Biochemist: This site mixes oily side chains with acids and bases, so a binder must cover the first without stranding the others. The target is a putative calcium-binding protein, regucalcin/SMP30, from Ixodes, and the binder is a nanobody, numbered sequentially rather than by an antibody scheme.

The target sequence: MKVEQAGARRNALGEGPHWDYRSSTLLYVDATTGDIMRFDPLAKTETDVIHLDGEIGNLIPYAEDNRKLMVCMNNGVYKLDLDTGEQTLLAEMFGPDPPLRSRINDGKCDAMGRLWAGNRQVFIDFKTTPGYESLGLPDGMTTDVNDKIWMACFGSGSIIQVDPETAKILNTIKFPTKFTTSCCFGGNNYDVLYVTSASIFSDSPQPADGLLYQVTELGTRGKAAFEFAG

The starting nanobody: EVQLVESGGGLVQTGGSLRLSCTASGSDLRKYNIGWYRQVPGTQYELVAGIFLLVRKDYEDSVKGRFTISRDNAKNTLYLQMNSLKPEDTGMYYCAGLNVPDMKTSWGQGTQVTVSS

Predicted structure:
Amino acid sequence: MKVEQAGARRNALGEGPHWDYRSSTLLYVDATTGDIMRFDPLAKTETDVIHLDGEIGNLIPYAEDNRKLMVCMNNGVYKLDLDTGEQTLLAEMFGPDPPLRSRINDGKCDAMGRLWAGNRQVFIDFKTTPGYESLGLPDGMTTDVNDKIWMACFGSGSIIQVDPETAKILNTIKFPTKFTTSCCFGGNNYDVLYVTSASIFSDSPQPADGLLYQVTELGTRGKAAFEFAG
Amino acid sequence: EVQLVESGGGLVQTGGSLRLSCTASGSDLRKYNIGWYRQVPGTQYELVAGIFLLVRKDYEDSVKGRFTISRDNAKNTLYLQMNSLKPEDTGMYYCAGLNVPDMKTSWGQGTQVTVSS
Repeated sequence: MKVEQAGARRNALGEGPHWDYRSSTLLYVDATTGDIMRFDPLAKTETDVIHLDGEIGNLIPYAEDNRKLMVCMNNGVYKLDLDTGEQTLLAEMFGPDPPLRSRINDGKCDAMGRLWAGNRQVFIDFKTTPGYESLGLPDGMTTDVNDKIWMACFGSGSIIQVDPETAKILNTIKFPTKFTTSCCFGGNNYDVLYVTSASIFSDSPQPADGLLYQVTELGTRGKAAFEFAG
Repeated sequence: EVQLVESGGGLVQTGGSLRLSCTASGSDLRKYNIGWYRQVPGTQYELVAGIFLLVRKDYEDSVKGRFTISRDNAKNTLYLQMNSLKPEDTGMYYCAGLNVPDMKTSWGQGTQVTVSS
């Protein structure tokens, strides 16, 4: 597996990577500065940056028009037009979950380092599960074509591949930063793993913190990401 | 090192509302993964709602649409707004967090929520 810096932008909290197959680019955010970026792997730079005045928790493209995003920001859920920058409040956080036909159904993490399965049972407790004790915190995750989980381990600077049936760690990828936050598969064959990172959590951030990384030569590939049905 | 103090619990009728507060001192909540946990007697602690890595909010399925977690950075305070309360929401509610830089956990002493029929 080959780990490389993908772009030069240094993010406070890189998050929400999403491969846009229609343009062969990566969407991702700086969650704390409110920036949404489109990273072009061929140009090795962000070709589009849209600033929102708020903290961004998540984004999902609309299935029918990937120039529109559902964006969780501050205390609300918004529809964002990437061409005009127009924002429409869809719901406040006190309302129901965003209406999704596709599932945001990956496991959930809690503040104590526990990964919860979709059936509301603890799947992996990073504090007590053998082999997980030094990995820090589970963060953003995705799945490959063999239904193995690829998960950012915040604080250890790693991505792990996990067998969800046994909790066995199948592979570990180390990064130049401790603050890996999320990952997704991209590239035209979904054979590149893009990895976001943060710089905001250290009093003395290092040059490697907050960069977008890419991993090639994985020996596997991912699947197209879920999109918001509207 | 960080001190977490919960408040806002009490007795409320079914369908009522409460707002729990968790005020931190000794450290900045922005460096914490932090949330609300509850324990019904004879059960494990369960996550009710959490804020992870500043921006990720997550909720137990049974409270989605009724409870809202938020953080006021200027007051160094975490909130849980609890609406449409049910008797099943009765329990001891704890503010608990993990300091992201050093991975140490802290728990408050808890606040009792009792929902009467």

Structural biologist: The structures and outcomes all come from a prediction model, so they are plausible guesses, not measurements. Each step mutates the best design so far and is compared with it.

Biochemist: What comes of changing the nanobody's asparagine 33 to aspartate?

Structural biologist: Asn33, in CDR1, rests against the target's Ala111. The mutant ranks lower and is dropped. It has no reliable predicted placement, though a charge may be costly beside that nonpolar residue.

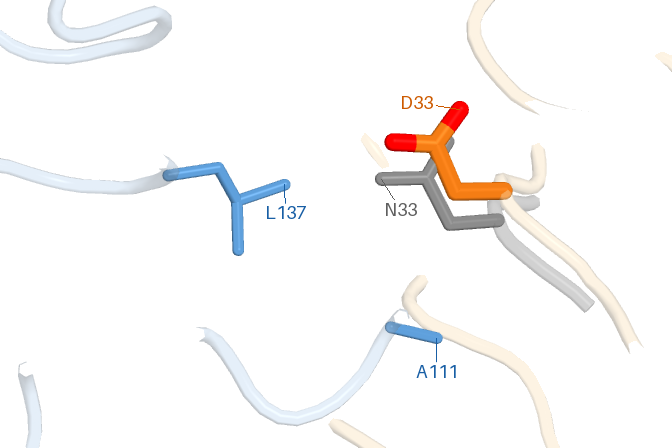
Asparagine 33 to aspartate, with the old side chain gray, the new one orange, and target residues Ala111 and Leu137 blue. These views use one predicted model apiece and draw its polar contacts as dashes; a bond that most other predictions lack is treated as absent in the text.

Biochemist: And lysine 57 to aspartate with tyrosine 59 to glutamine, in CDR2?

Structural biologist: Lys57 hydrogen-bonds to the target's Asn75 and the backbone of Asn74, while Tyr59 grazes its Lys108. The pair ranks lower. Losing those bonds could matter, but the complex is too uncertain to tell.

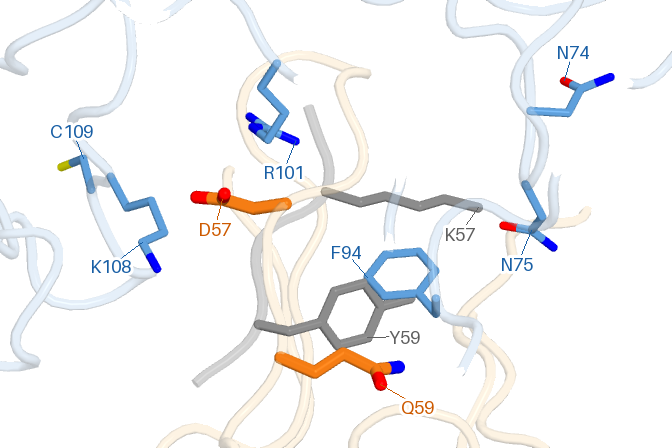
Lysine 57 to aspartate and tyrosine 59 to glutamine, with target Asn74, Asn75 and Lys108.

Biochemist: What about phenylalanine 52 to tyrosine with lysine 57 to tyrosine?

Structural biologist: Phe52, also in CDR2, lies on the target's Cys109, Asp110 and Ala111, and Lys57 has those same hydrogen bonds. This design ranks higher, and both mutations carry forward. Tyr52 keeps its partners and adds a hydrogen bond to the target's Pro138 backbone, while Tyr57 leans on its Asn74, Asn75 and Phe94. Either could explain the gain, which comes despite lost contacts elsewhere with target Glu55 and Gly136.

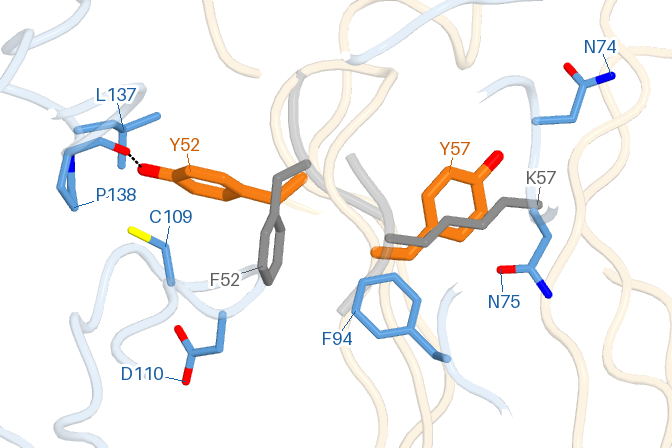
Phenylalanine 52 to tyrosine and lysine 57 to tyrosine, with target Asn75, Phe94, Asp110 and Pro138.

Biochemist: How does tyrosine 57 to aspartate fare with tyrosine 59 to isoleucine?

Structural biologist: Both rings now touch the target's Phe94, and Tyr59 hydrogen-bonds to its Asn75. The result ranks far lower, with no dependable structure. Removing both rings probably uncovers that patch.

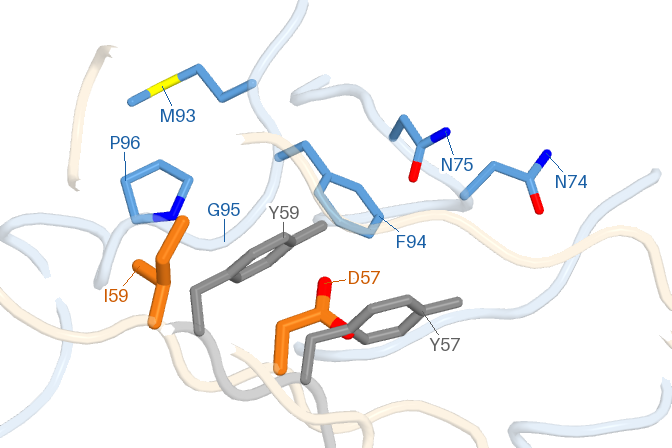
Tyrosine 57 to aspartate and tyrosine 59 to isoleucine, with target Asn74, Asn75 and Phe94.

Biochemist: And leucine 54 to valine with tyrosine 57 to lysine?

Structural biologist: Leu54, in CDR2, sits among the target's Leu13, Ile200 and Phe201, and Tyr57 covers the Phe94 patch. This step ranks lower. Val54 loses Ile200, and Lys57 keeps only Asn75, through a hydrogen bond, so reduced packing at either position may be responsible.

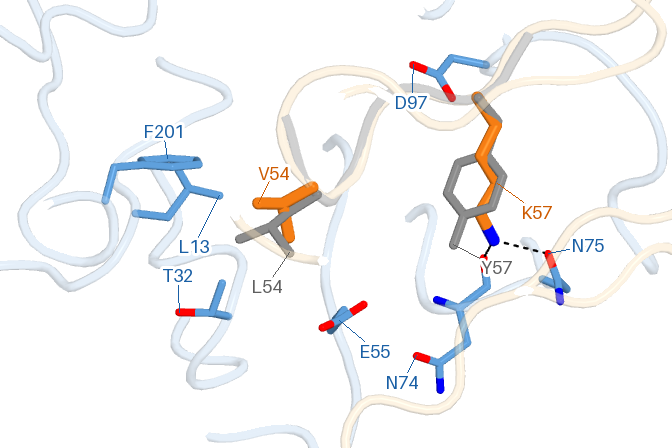
Leucine 54 to valine and tyrosine 57 to lysine, with target Leu13, Asn75 and Phe201.

Biochemist: What of leucine 54 to glycine with tyrosine 57 to threonine?

Structural biologist: Starting from those same contacts, the design ranks lower. Its placement is unresolved, but both replacements are smaller and presumably cover less of the target.

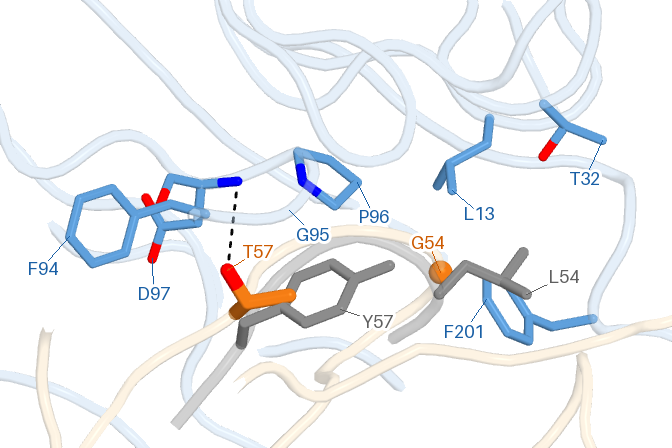
Leucine 54 to glycine and tyrosine 57 to threonine, with target Leu13, Phe94 and Phe201.

Biochemist: And lysine 31 to isoleucine with tyrosine 57 to arginine?

Structural biologist: Lys31, in CDR1, forms a salt bridge with the target's Asp203, and Tyr57 still lies by its Phe94. Together the mutations rank far lower, and no trustworthy complex emerges. The cost could come from the lost charge pair, the lost ring or both.

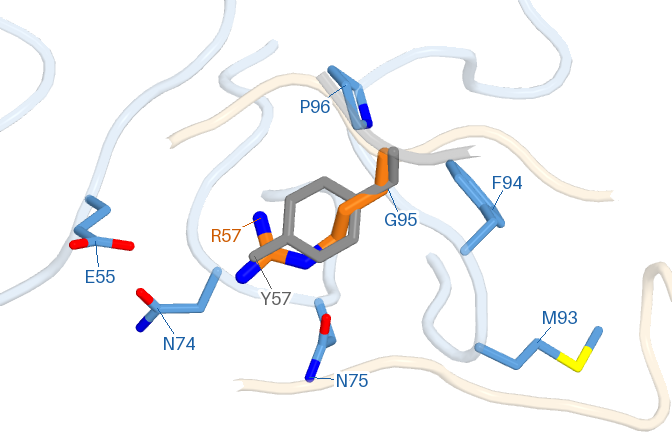
Tyrosine 57 to arginine, with target Asn74, Asn75 and Phe94.

Biochemist: What does leucine 53 to phenylalanine do?

Structural biologist: Leu53, in CDR2, touches the target's Asp139, Phe154 and Phe201. Phenylalanine ranks higher and is kept. It holds those contacts and also reaches target Leu137, so the larger ring probably fills this partly aromatic space better. Elsewhere, the nanobody's Val55, Pro101 and Met103 pick up the target's Glu55, Phe201 and Gly136, respectively.

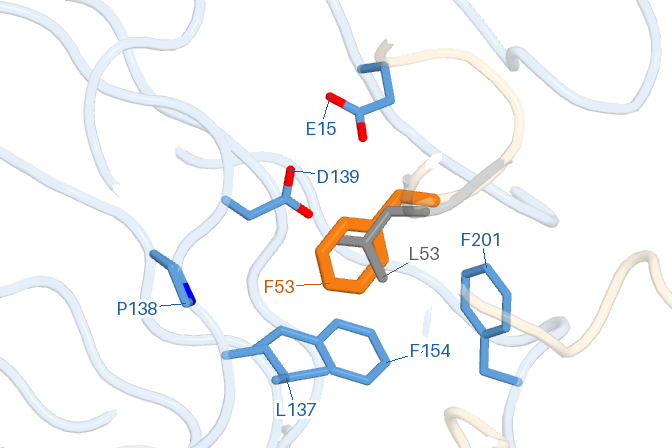
Leucine 53 to phenylalanine, with target Leu137, Asp139, Phe154 and Phe201.

Biochemist: And proline 101 to leucine, in CDR3?

Structural biologist: Pro101 rests on the target's Phe201. The mutant ranks higher and becomes the best design so far. Leu101 spans both Phe201 and Phe179, and that extra nonpolar coverage is the likely benefit, though a freer backbone may contribute. The nanobody's Thr105 also meets target Met112, while its Val55 slips off target Glu55 and Ile56.

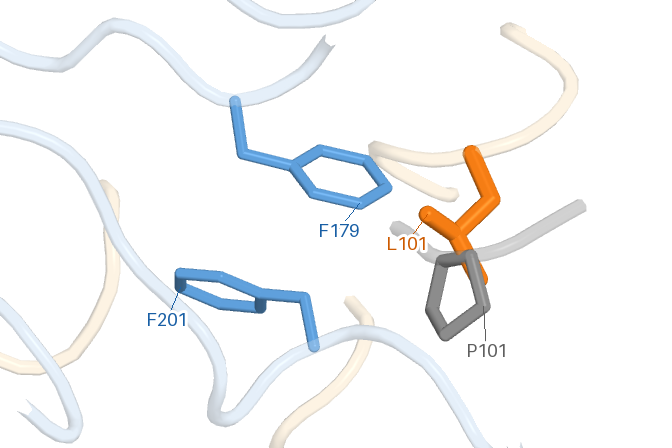
Proline 101 to leucine, with target Phe179 and Phe201.

Biochemist: How about leucine 54 to arginine?

Structural biologist: Leu54 now nestles against the target's Leu13, Thr32, Ile200 and Phe201. Arginine ranks far lower. It forms a salt bridge with target Glu55 but retains only Phe201 of the old partners. Apparently the charge pair cannot replace the hydrophobic packing, a reading consistent with the valine and glycine steps.

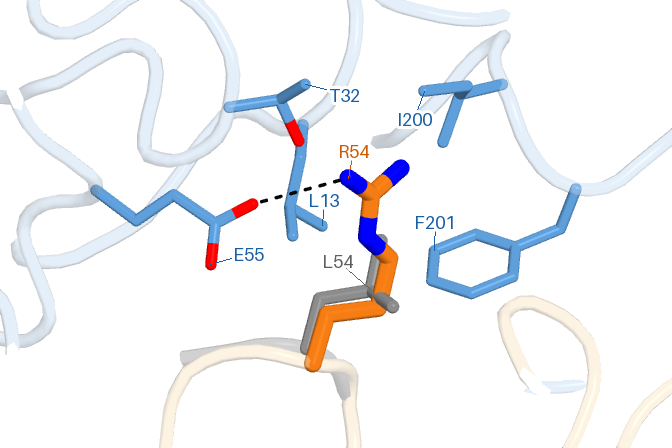
Leucine 54 to arginine, with target Leu13, Glu55, Ile200 and Phe201.

Biochemist: And arginine 30 to isoleucine, in CDR1?

Structural biologist: Arg30 only brushes the target's Phe201. The ranking is about the same, so arginine stays. Ile30 skims Ile200 and Phe201, probably too lightly to matter.

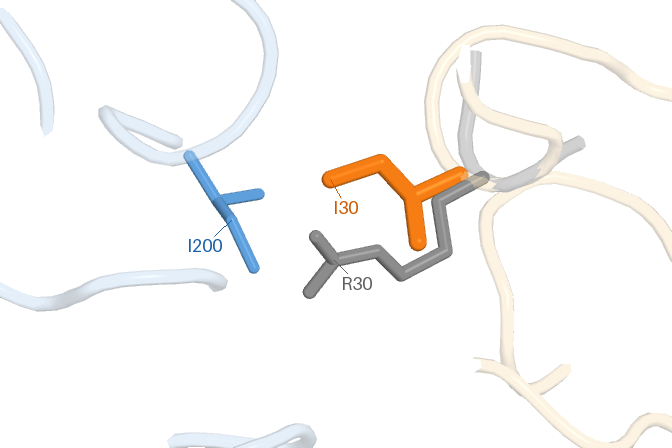
Arginine 30 to isoleucine, with target Ile200.

Biochemist: What about asparagine 99 to serine with methionine 103 to leucine?

Structural biologist: In CDR3, Asn99 has no consistent partner, and Met103 lies on the target's Gly136 and Leu137. The pair ranks roughly level and is not kept. Ser99 remains free and Leu103 covers the same residues, suggesting that either nonpolar side chain serves there.

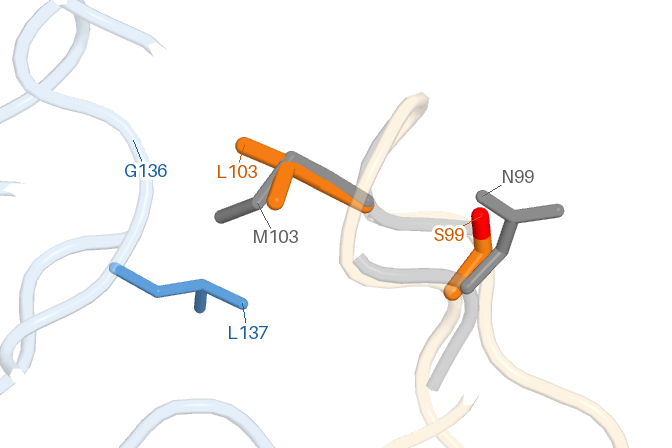
Asparagine 99 to serine and methionine 103 to leucine, with target Gly136 and Leu137.

Biochemist: And asparagine 99 to serine alone?

Structural biologist: Asn99 has no lasting contact to lose, and the rank hardly moves. Serine just grazes the target's Leu137, apparently to no effect, so it is set aside.

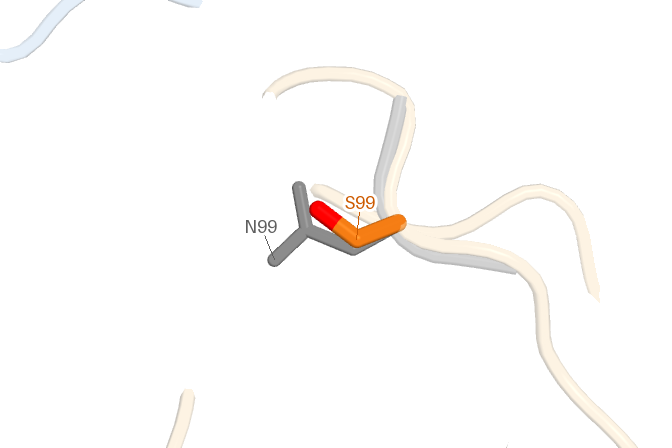
Asparagine 99 to serine, with no target residue close enough to draw.

Biochemist: What follows from aspartate 28 to asparagine?

Structural biologist: Asp28, in CDR1, makes no stable contact with the target. The designs rank about equally, and aspartate remains. Asn28 finds no partner either, and although the nanobody's Arg30 gains a salt bridge with target Asp203, that brings no evident advantage.

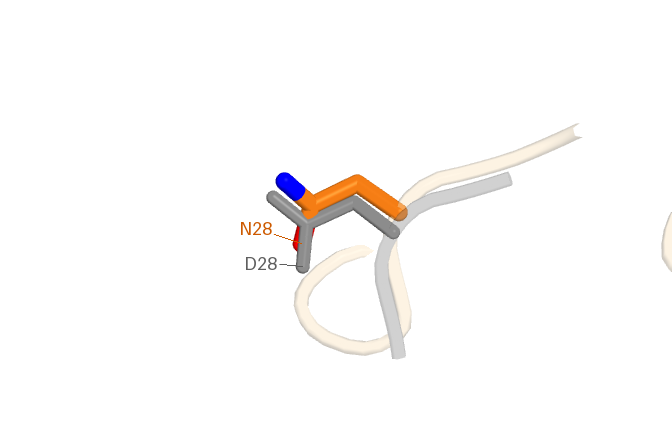
Aspartate 28 to asparagine, with no target residue in drawing range.

Biochemist: And tyrosine 52 to histidine with glycine 97 to aspartate?

Structural biologist: Tyr52 covers the target's Cys109, Asp110 and Ala111, while Gly97, in CDR3, lightly touches its Met112. This combination ranks far lower and yields no credible placement. A smaller ring might pack poorly, or an acid might crowd the methionine, but the effects cannot be separated.

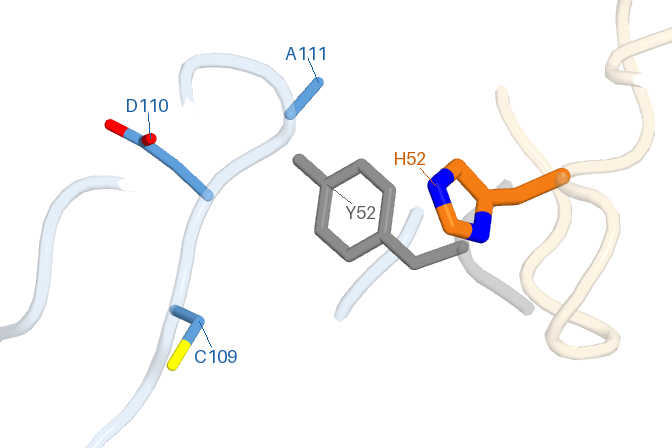
Tyrosine 52 to histidine, with target Cys109, Asp110 and Ala111.

Biochemist: How does lysine 104 to glutamate fare?

Structural biologist: Lys104, in CDR3, has no regular target partner. Reversing its charge leaves the rank essentially unchanged, probably because glutamate has none either. Lysine is retained.

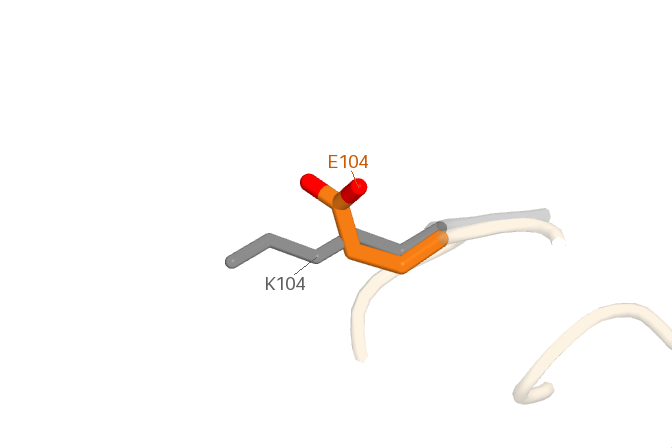
Lysine 104 to glutamate, with no target residue near enough to show.

Biochemist: And threonine 105 to isoleucine?

Structural biologist: Thr105, in CDR3, leans on the target's Met112. The mutant ranks about the same and is not adopted. Ile105 makes the same contact, so a more oily side chain seems to add little.

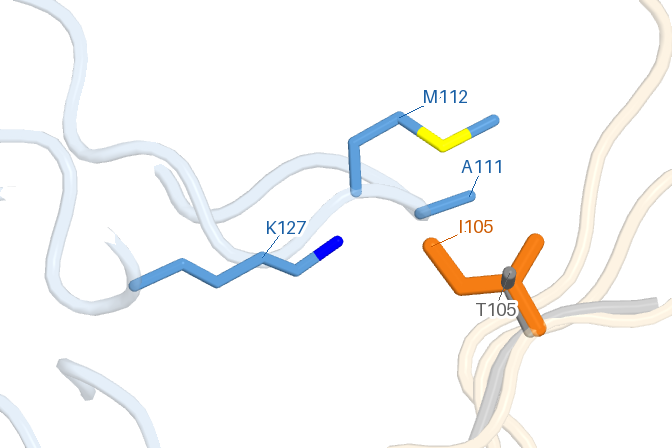
Threonine 105 to isoleucine, with target Ala111, Met112 and Lys127.

Biochemist: Which design is best overall?

Structural biologist: It combines phenylalanine 52 to tyrosine, leucine 53 to phenylalanine, lysine 57 to tyrosine and proline 101 to leucine. It ranks far higher than the start, and its interface is predicted with confidence.

Its sequence: EVQLVESGGGLVQTGGSLRLSCTASGSDLRKYNIGWYRQVPGTQYELVAGIYFLVRYDYEDSVKGRFTISRDNAKNTLYLQMNSLKPEDTGMYYCAGLNVLDMKTSWGQGTQVTVSS

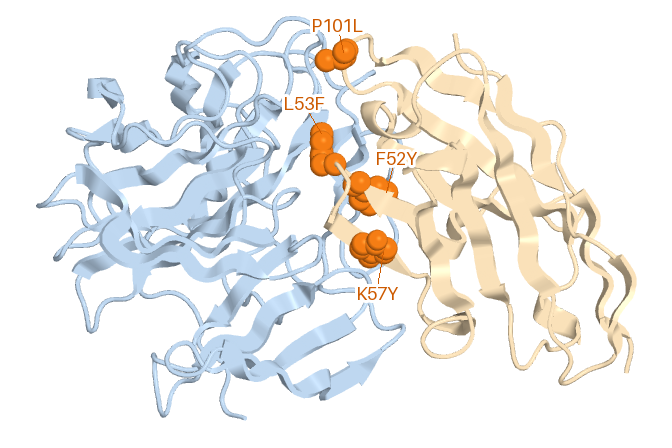
The whole final complex, with the target pale blue, the nanobody pale orange and the side chains that differ from the start as orange spheres.

Biochemist: So what does this target want from a binder?

Structural biologist: The predictions favor generous nonpolar coverage around the target's Phe201. On the nanobody, that means an aromatic ring at 53 reaching target Leu137 and Phe154, leucine at 101 reaching Phe179, and leucine at 54 against Leu13 and Ile200. Each preference is supported by a mutation made alone. Tyrosines at 52 and 57 are favored as a pair, though neither is isolated, and the Pro138 hydrogen bond does not persist in the final model.

Around that packing, the modelled salt bridges join nanobody Lys31 to target Asp203, Arg56 to Glu15 and Asp139, Asp58 to Lys108, Glu60 to Arg120, and Arg71 to Glu55. These seem worth preserving, although none is tested by itself.

The predictions disfavor arginine at 54 and aspartate at 33, along with the paired mutations that shrink the nanobody's Leu54 or replace its Tyr52 or Tyr57. The substitutions tried at nanobody positions 28, 30, 99, 103, 104 and 105 make little difference.